# Fitting an antibody to a helix of ribosomal protein uL29

A lone tyrosine sits near the end of the last helix of the target, large ribosomal subunit protein uL29. The starting antibody Fv surrounded it with residues from both chains and extended along the lysine-rich helix.

Target sequence: MKAKELRDLTSEELMNKLNDFKSELFSLRFQLATGQLENTARIKFVKKDIAKVKTVLAERKLYETRA

Starting design: VH: EVQLVESGGGLVQPGGSLRLSCAASGFSFENYFMNWVRQAPGKGLEWVGDIAFESYGYTTHYAESVKGRFTISRDDSKNSLYLQMNSLKTEDTAVYYCARIALGGYDDDDDGYGDDPWGQGTTVTVSS VL: DIVMTQTPLSLSVTPGQPASISCKSSQSLPLGNLFTLLNWVLQKPGQSPQRLIYEASNLSSGVPDRFSGSGSGTDFTLKISRVEAEDVGVYYCMQLLPPFTFGQGTKLEIK

The predicted pose of the binder on its target:
């Protein structure tokens, strides 16, 4: 997902996305370790999505003025 | 390709003014906080300030050393970041970088979300 | 402002040997349970700074795995398991609780 799309979500929706991505990453790492993962590039993209969600959440906690 | 290009540096006398520009390309500039960071000759990095984007009201923050003398602005229609420097002092002599610095550390450039890009810098010399 | 203190301020290392750089913040760097707002930045000679590590321990894309970061709270460490010639430059820790602050820098040289 792009960061601008994530910025349309509420902080609660972003936390839910973060938890979903973390769960997916855990599953993908297990599949990789057992030789079952077909799309190995998905691990990279999920890590990027986690980082994007964290960035938006941090921006809101540190900079948002409720304007 | 994500690029940040600073310009406007030069030689200026103490008490003078100078305006730096940073031209951004390769990403959706209007969606990012932008930063100015400087480095005095032979010294370390010093954060100068930042500016938010529209969703955060374009608010600015400044290092104490420049507060009241420097003003950060942006023009999203021109993908440009600016630093207005007034009442310049010899200790303001430095290379000035513009930078996009992510709080969450994302490392890919889908729509320009690569590693934290820094420009090449522009040199400001404040000397009699 | 959060003061970031690096030790050592310079290192001279034989190629193939390990290097370790310490960074201590004047106050804890958590943002709740989200992440640690600490980056490591390298400035190679004649170049602009580039990010090496984010959130204390995550390597940026393209950074060799001989680099590692660790630490939490106030104490952080950057390690290079085997220094190579391309690793020369000045290493900064950088905290991202506004206003952003940098350590003094650690100059890494090859002897």
């Amino acid at each position: 997902m792009k960061a601008k799309e994530l910025r349309d979500l509420t902080s609660e929706e972003l936390m839910n996305k973060l938890n979903d991505f973390k769960s997916e990453l855990f599953s993908l790492r297990f599949q990789l370790a057992t030789g079952q993962l077909e799309n190995t590039a998905r691990i990279k993209f999920v890590k990027k999505d986690i980082a994007k969600v964290k960035t938006v959440l941090a921006e809101r906690k540190l900079y948002e003025t409720r304007a | 390709e994500v690029q940040l290009v600073e310009s406007g540096g030069g030689l200026v006398q103490p008490g003078g003014s100078l305006r730096l520009s940073c031209a951004a390309s390769g990403f959706s500039f209007e969606n990012y906080f932008m930063n100015w960071v400087r480095q005095a000759p032979g010294k370390g990095l010093e954060w100068v300030g930042d500016i938010a984007f529209e969703s955060y009201g374009y608010t600015t923050h400044y290092a104490e050393s420049v507060k009241g003398r420097f003003t950060i602005s942006r023009d999203d229609s021109k993908n440009s970041l600016y630093l207005q420097m007034n009442s310049l002092k010899t200790e303001d002599t430095a290379v000035y970088y513009c930078a996009r610095i992510a709080l969450g550390g994302y490392d890919d450039d889908d729509d320009g979300y690569g590693d934290d890009p820094w420009g090449q810098g522009t040199t400001v010399t404040v000397s009699s | 402002d959060i003061v970031m203190t690096q030790t050592p301020l310079s290192l001279s290392v034989t190629p193939g040997q390990p290097a370790s750089i310490s960074c201590k913040s004047s106050q804890s760097l958590p943002l709740g349970n989200l992440f640690t707002l600490l980056n490591w930045v390298l400035q190679k000679p004649g170049q602009s700074p580039q990010r090496l590590i984010y959130e204390a321990s995550n390597l940026s894309s393209g950074v060799p795995d001989r680099f590692s970061g660790s630490g939490s709270g106030t104490d952080f460490t950057l390690k290079i398991s085997r220094v190579e010639a391309e690793d020369v430059g000045v290493y900064y820790c950088m905290q991202l609780l506004p206003p952003f602050t940098f350590g003094q820098g650690t100059k890494l040289e090859i002897k």

Every structure here was modelled, and every effect on binding came from a calculation rather than an experiment. Numbering is sequential along each chain; antibody residues are labelled heavy-chain or light-chain, and the partners they touched, such as that tyrosine, Tyr63, belong to the target.

## 1. Heavy-chain p.Asn31Glu + p.Phe53Glu + p.Asp110Pro

In the starting design, heavy-chain Asn31 (CDR-H1) made a backbone hydrogen bond to Arg7, heavy-chain Phe53 (CDR-H2) lay against the same arginine, and heavy-chain Asp110 (CDR-H3) had no lasting partner. The candidate was predicted to weaken binding. It could not be placed reliably on the target, leaving the cause unclear.

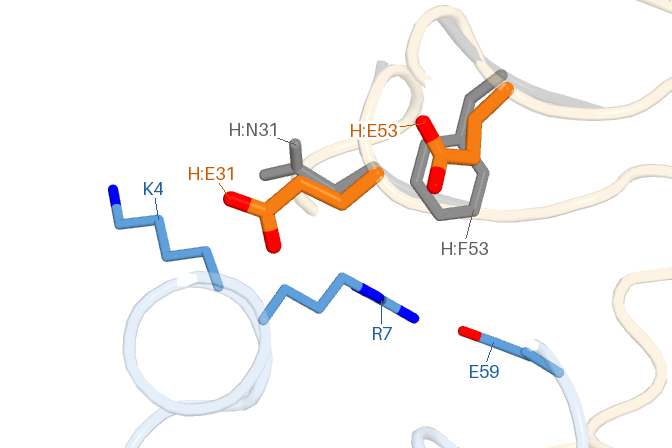
Heavy-chain p.Asn31Glu + p.Phe53Glu overlaid on the earlier pose, with old side chains gray, new ones orange, and target Lys4, Arg7 and Glu59 blue. In every panel, a dashed line is a polar contact in that particular model; the text goes by what most predictions agree on, which may be fewer bonds.

## 2. Heavy-chain p.Tyr56Arg

Heavy-chain Tyr56 (CDR-H2) spread across Glu59, Arg60, Tyr63 and Glu64. With arginine, predicted binding was weaker. No dependable pose emerged, but a flexible cation may be a poor substitute for a broad ring, even near two glutamates.

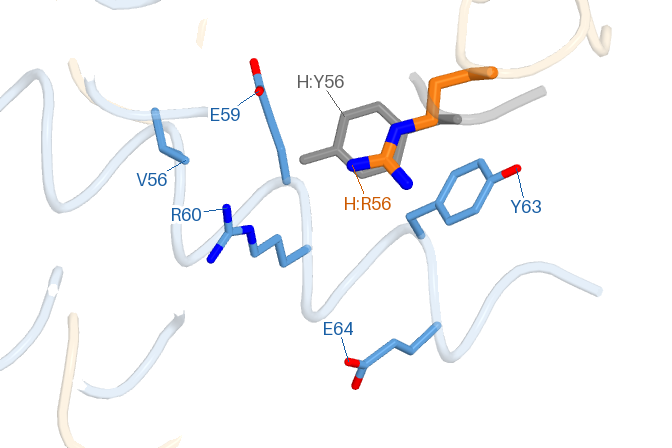
Heavy-chain p.Tyr56Arg with target Glu59, Arg60, Tyr63 and Glu64.

## 3. Light-chain p.Pro98Ile

Light-chain Pro98 (CDR-L3) rested on Leu62 and Tyr63. The mutation was predicted to be neutral, and the starting design remained the running best. Isoleucine kept Tyr63 and exchanged Leu62 for packing and a backbone hydrogen bond with Arg66. Elsewhere, heavy-chain Asp109 gained a salt bridge to Lys48 while some packing disappeared, so gains and losses perhaps cancelled.

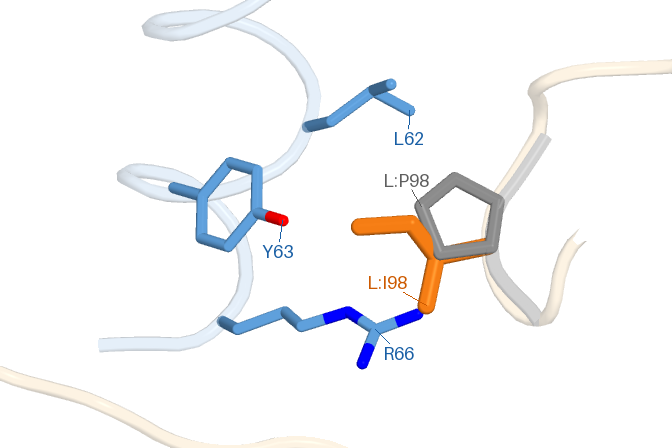
Light-chain p.Pro98Ile with target Leu62, Tyr63 and Arg66.

## 4. Heavy-chain p.Asn31Asp + p.Phe33Leu

Within CDR-H1, heavy-chain Asn31 had its backbone bond to Arg7, and heavy-chain Phe33 touched Glu59 and Tyr63. The pair was predicted to strengthen binding and became the running best.

Aspartate preserved the bond and added a salt bridge to Lys4. Leucine touched only Tyr63, while heavy-chain Phe53 picked up Glu59. The charge pairing, an easier fit around Tyr63, or both could have helped.

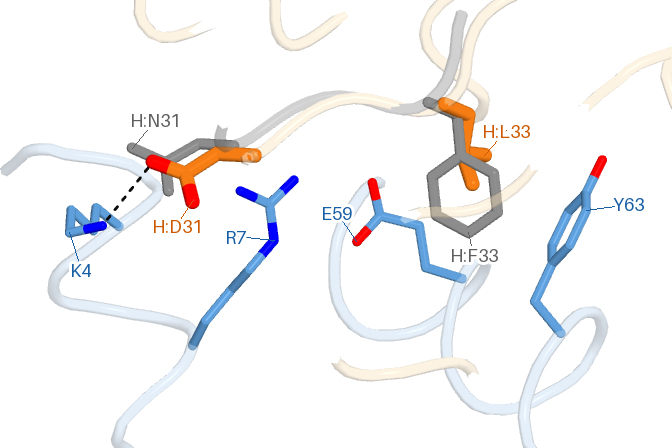
Heavy-chain p.Asn31Asp + p.Phe33Leu with target Lys4, Arg7, Glu59 and Tyr63.

## 5. Heavy-chain p.Tyr56Phe + light-chain p.Leu96Ile

Heavy-chain Tyr56 still covered Glu59, Arg60, Tyr63 and Glu64, whereas light-chain Leu96 (CDR-L3) only grazed Leu62. Predicted binding was much weaker. Without a trustworthy pose, the cost could not be assigned to either the missing hydroxyl or the shifted side-chain branch.

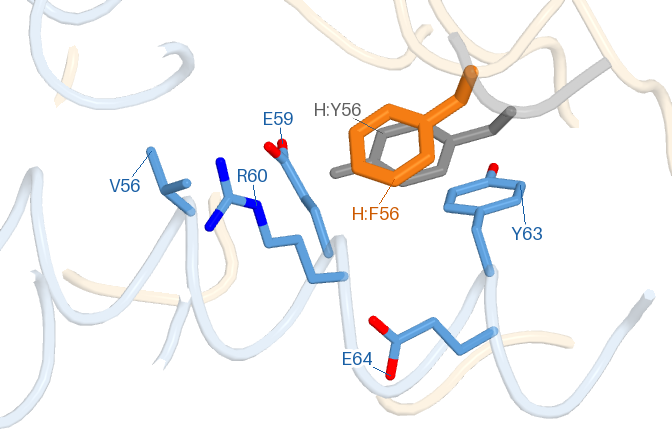
Heavy-chain p.Tyr56Phe with target Glu59, Arg60, Tyr63 and Glu64.

## 6. Heavy-chain p.Leu33Met

Heavy-chain Leu33 sat against Tyr63. Methionine was predicted to be strongly deleterious. It still reached Tyr63, but heavy-chain Asp50 stopped packing there and heavy-chain Tyr56 lost Arg60. The longer, unbranched side chain may have unsettled its neighbours, suggesting that shape mattered beyond hydrophobicity.

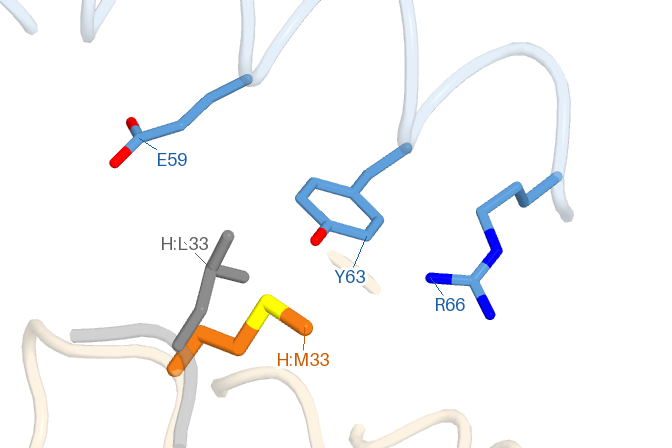
Heavy-chain p.Leu33Met with target Glu59, Tyr63 and Arg66.

## 7. Heavy-chain p.Phe53Tyr + light-chain p.Phe100Leu

Heavy-chain Phe53 contacted Arg7 and Glu59, and light-chain Phe100 (CDR-L3) brushed Tyr63. Together the mutations were predicted to weaken binding. Tyrosine kept both partners and hydrogen-bonded to each, but leucine made no stable contact, and heavy-chain Tyr106 lost its packing with Ala3, Lys52 and Thr55. The new bonds apparently did not repay those losses.

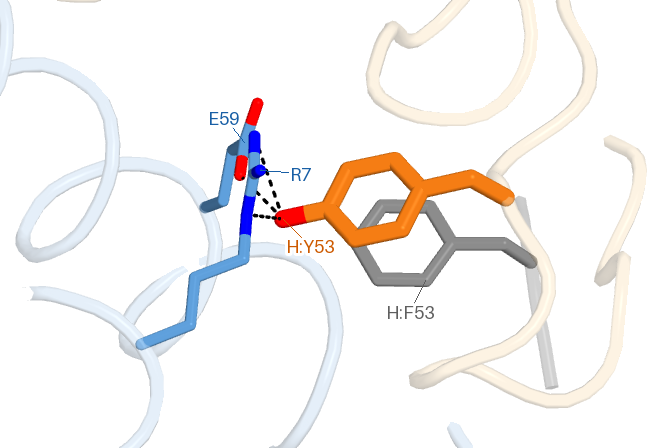
Heavy-chain p.Phe53Tyr with target Arg7 and Glu59.

## 8. Heavy-chain p.Asp50Glu + p.Phe53Val + p.Gly105Lys

Heavy-chain Asp50 (CDR-H2) held Tyr63 by packing and a hydrogen bond, heavy-chain Phe53 spanned Arg7 and Glu59, and heavy-chain Gly105 (CDR-H3) skimmed Ala51 and Thr55. Predicted binding became far weaker.

Glutamate preserved the Tyr63 contacts and lysine made a backbone hydrogen bond to Thr55, but valine reached only Arg7. Heavy-chain Leu103 also traded Tyr63 for Leu62. Thinner packing was a plausible cause, though no single mutation could be blamed.

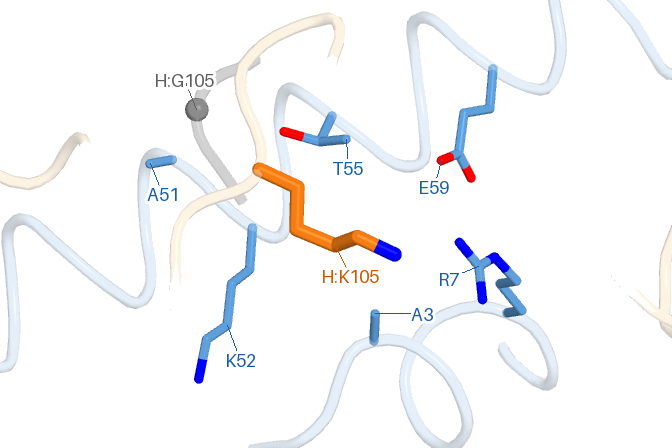
Heavy-chain p.Gly105Lys with target Ala51, Lys52 and Thr55.

## 9. Heavy-chain p.Leu33Phe + p.Asp50Glu

Heavy-chain Leu33 and Asp50 both touched Tyr63, the latter with a hydrogen bond. This candidate was predicted to be deleterious. Both replacements kept those contacts and phenylalanine regained Glu59, although heavy-chain Tyr56 lost Glu64. Two larger side chains may have crowded the target tyrosine.

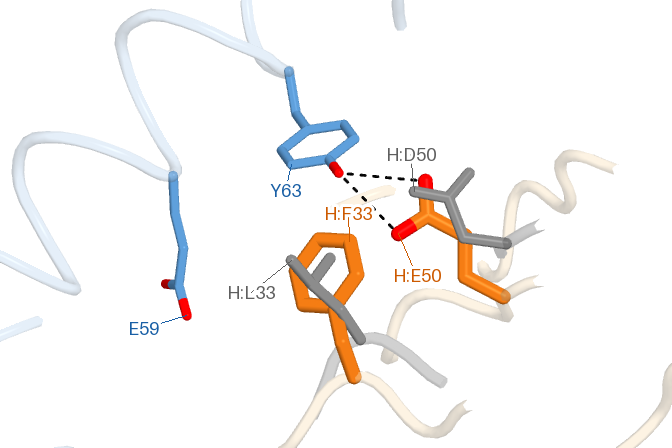
Heavy-chain p.Leu33Phe + p.Asp50Glu with target Glu59 and Tyr63.

## 10. Heavy-chain p.Leu33Phe + p.Tyr56Phe + light-chain p.Phe35Ile

Heavy-chain Leu33 met Tyr63, heavy-chain Tyr56 covered the patch around it, and light-chain Phe35 (CDR-L1) lay over Lys54, Leu57 and Ala58. Predicted binding was weaker.

Both new phenylalanines touched Glu59 and Tyr63, but the Glu64 contact disappeared and heavy-chain Asp50 released Tyr63. Isoleucine retained only Lys54. Losses on either chain could have been responsible.

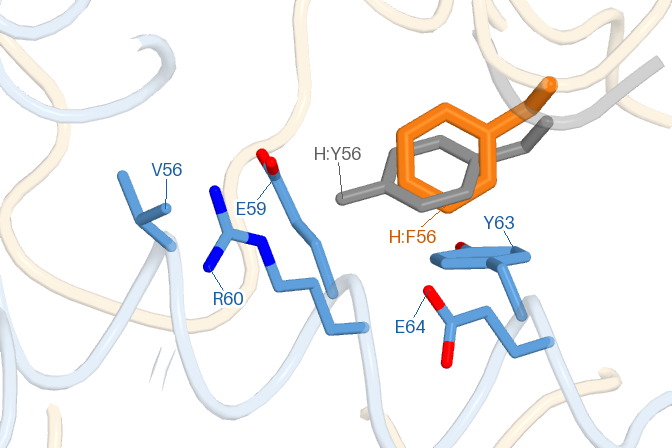
Heavy-chain p.Tyr56Phe with target Val56, Glu59, Arg60, Tyr63 and Glu64.

## 11. Heavy-chain p.Asp50Glu + p.Tyr106Glu

Heavy-chain Asp50 engaged Tyr63, while heavy-chain Tyr106 (CDR-H3) touched Ala3, Lys52 and Thr55, with a backbone hydrogen bond to the last. The combination was predicted to be neutral and was not retained.

Heavy-chain Glu50 maintained the Tyr63 contacts. Heavy-chain Glu106 shifted its packing to Lys48 and Ala51 but kept the backbone bond, suggesting that this position could do without a ring.

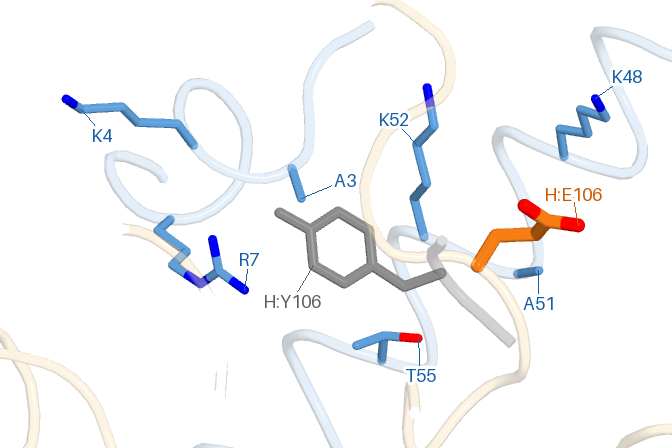
Heavy-chain p.Tyr106Glu with target Ala3, Lys48, Ala51, Lys52 and Thr55.

## 12. Light-chain p.Leu34Glu + p.Phe35Glu

In CDR-L1, light-chain Leu34 touched Met15 and made a backbone hydrogen bond to Lys54, while light-chain Phe35 covered Lys54, Leu57 and Ala58. The mutations were predicted to weaken binding. Those contacts gave way to salt bridges with Lys22 and Lys61, respectively. Charged groups pay to shed water, so the bridges probably returned less than the nonpolar packing had.

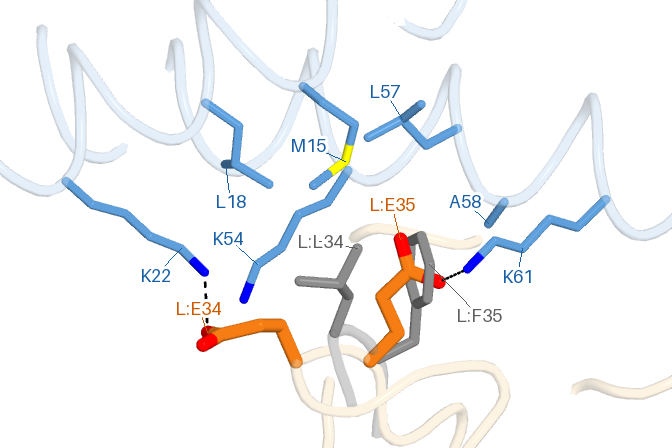
Light-chain p.Leu34Glu + p.Phe35Glu with target Met15, Lys22, Lys54, Leu57 and Lys61.

## 13. Heavy-chain p.Tyr56Lys

The ring of heavy-chain Tyr56 bridged Glu59, Arg60, Tyr63 and Glu64. Lysine was predicted to weaken binding greatly. It touched Tyr63 alone, and heavy-chain Asp50 and framework His61 both turned from Tyr63 to Arg66. As with arginine, a slender cation seemed unable to replace the ring's broad surface.

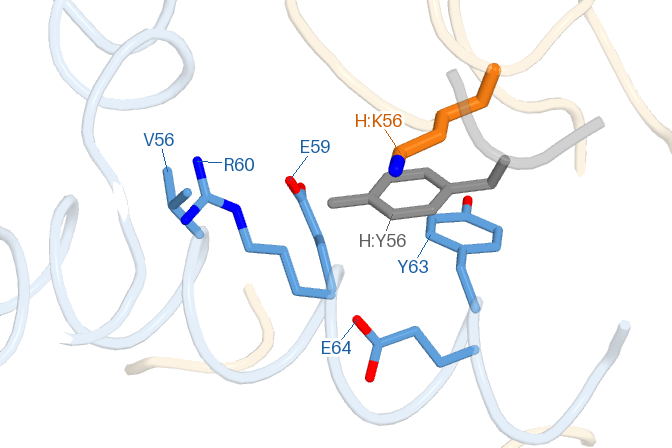
Heavy-chain p.Tyr56Lys with target Glu59, Arg60, Tyr63 and Glu64.

## 14. Heavy-chain p.Phe53Gln + p.Tyr56Leu + p.Leu103His

Heavy-chain Phe53 met Arg7 and Glu59, heavy-chain Tyr56 occupied its usual patch, and heavy-chain Leu103 (CDR-H3) touched Ala58, Glu59 and Tyr63. The set was predicted to be deleterious.

Glutamine hydrogen-bonded to Glu59 but lost Arg7, leucine missed Glu64, and histidine exchanged Glu59 for Leu62. Removing two aromatic surfaces from CDR-H2 may have outweighed the new contacts, but the effects were not separated.

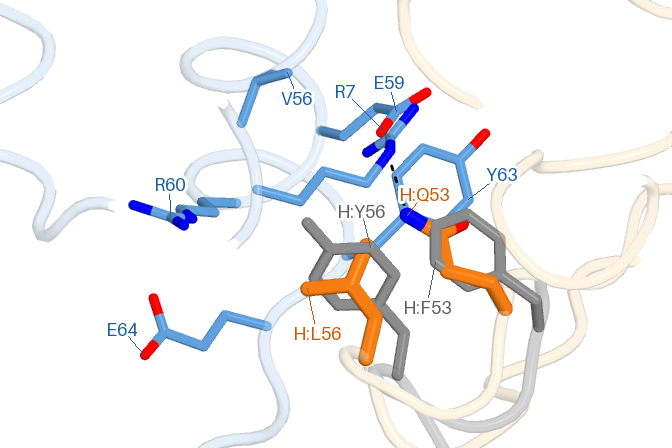
Heavy-chain p.Phe53Gln + p.Tyr56Leu with target Arg7, Glu59, Arg60, Tyr63 and Glu64.

## 15. Heavy-chain p.Asp31Asn + light-chain p.Leu97Asp + p.Pro99Phe

Heavy-chain Asp31 paired with Lys4 and bonded to Arg7. In CDR-L3, light-chain Leu97 touched Leu62, and light-chain Pro99 had no consistent partner. Predicted binding was stronger, making this candidate the running best.

The restored asparagine gave up the salt bridge but still contacted Lys4 and Arg7, and the new aspartate had no stable contact. Phenylalanine settled against Arg66, which also gained a hydrogen bond and packing from heavy-chain His61 and a salt bridge from heavy-chain Asp50, now detached from Tyr63. Enclosing Arg66 was a plausible source of the gain, although none of these mutations was tested alone.

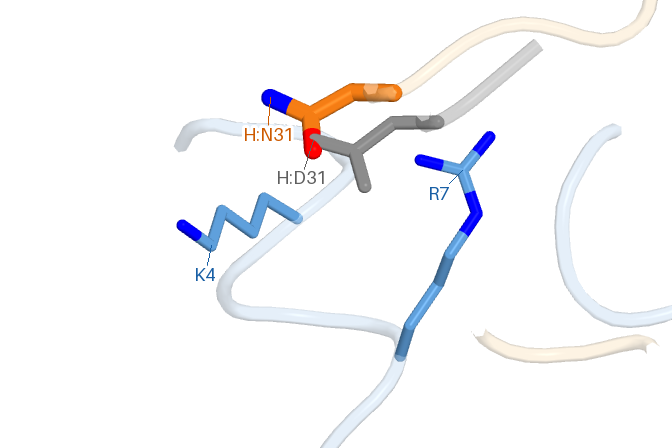
Heavy-chain p.Asp31Asn with target Lys4 and Arg7.

## 16. Light-chain p.Phe35Pro

Light-chain Phe35 now lay against Leu18, Lys54 and Leu57. Proline was predicted to weaken binding. It touched Lys54 and Ala58 but neither leucine, and light-chain Asn33 lost its hydrogen bond and packing with Ala58. Like isoleucine and glutamate before it, proline probably lacked the nonpolar reach for this patch.

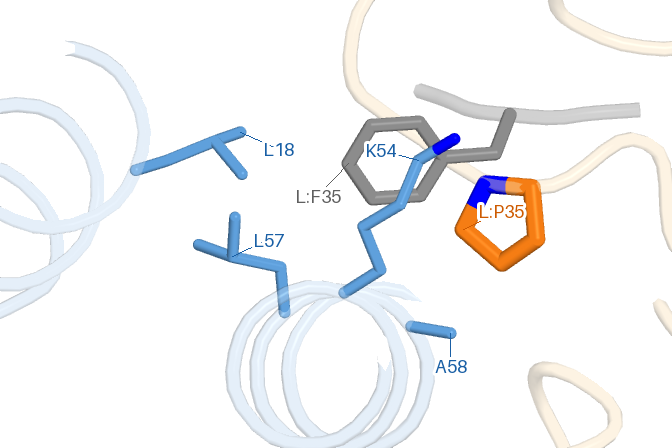
Light-chain p.Phe35Pro with target Leu18, Lys54, Leu57 and Ala58.

## 17. Heavy-chain p.Tyr106Met

In the running best, heavy-chain Tyr106 touched Ala51 and Lys52. Methionine was predicted to be beneficial and was kept. It fitted against Ala3, Lys52 and Thr55 with a backbone hydrogen bond to Thr55, while light-chain framework Tyr54 took up Ala51. A flexible, nonpolar side chain may have seated the loop better, consistent with the earlier hint that the ring was dispensable.

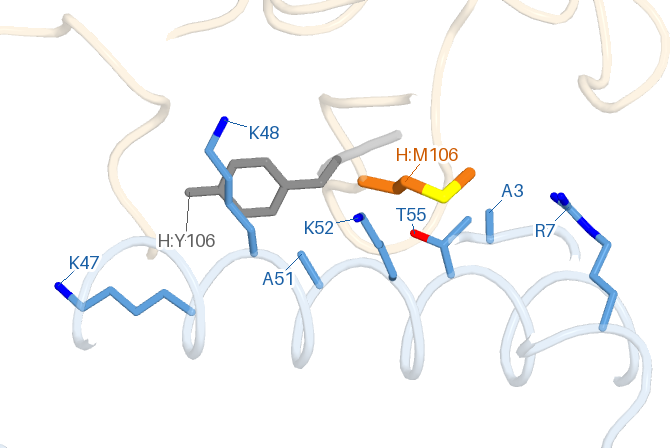
Heavy-chain p.Tyr106Met with target Ala3, Ala51, Lys52 and Thr55.

## The resulting design and what the target favours

Candidate 17 was the best overall, carrying heavy-chain p.Phe33Leu + p.Tyr106Met and light-chain p.Leu97Asp + p.Pro99Phe. Its predicted binding was far stronger than that of the starting design, and its interface was modelled with moderate confidence.

Final design: VH: EVQLVESGGGLVQPGGSLRLSCAASGFSFENYLMNWVRQAPGKGLEWVGDIAFESYGYTTHYAESVKGRFTISRDDSKNSLYLQMNSLKTEDTAVYYCARIALGGMDDDDDGYGDDPWGQGTTVTVSS VL: DIVMTQTPLSLSVTPGQPASISCKSSQSLPLGNLFTLLNWVLQKPGQSPQRLIYEASNLSSGVPDRFSGSGSGTDFTLKISRVEAEDVGVYYCMQLDPFFTFGQGTKLEIK

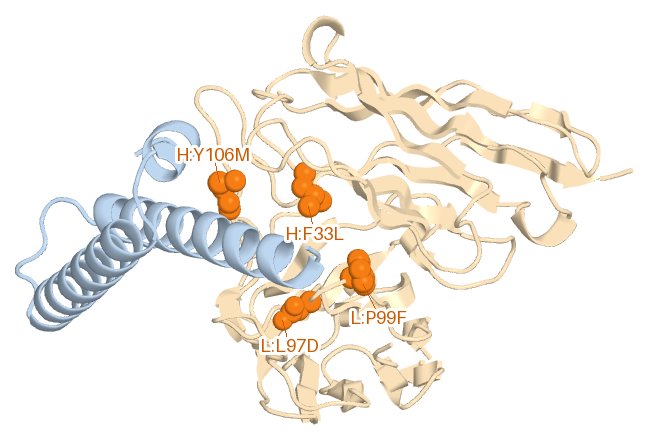
The whole final complex, with the target pale blue, the antibody pale orange, and side chains that differ from the start as orange spheres.

Around target Tyr63, the predictions favoured a compact leucine at heavy-chain position 33 and a broad tyrosine at heavy-chain position 56, which in the final model also hydrogen-bonded to Glu59. They favoured phenylalanine at light-chain position 35, over Leu18 and Leu57, and at heavy-chain position 53, against Arg7 and Glu59, although the latter was only varied in combinations. At Arg66, the preferred arrangement joined an acid, a hydrogen-bonding partner and a ring: heavy-chain Asp50, heavy-chain His61 and light-chain Phe99.

Further along the helix, the best model used heavy-chain Leu103 and Met106 for nonpolar packing and the CDR-H3 backbone for hydrogen bonds to Thr55. Acids met the surrounding lysines, with heavy-chain Asp107, Asp108 and Asp110 pairing with Lys48, Lys52 and Lys2, and light-chain Glu55 with Lys54.

The predictions argued against cations at heavy-chain position 56, methionine at heavy-chain position 33, and smaller or charged residues at light-chain position 35. Even on this highly charged target, they favoured salt bridges that accompanied the aromatic packing over those that replaced it.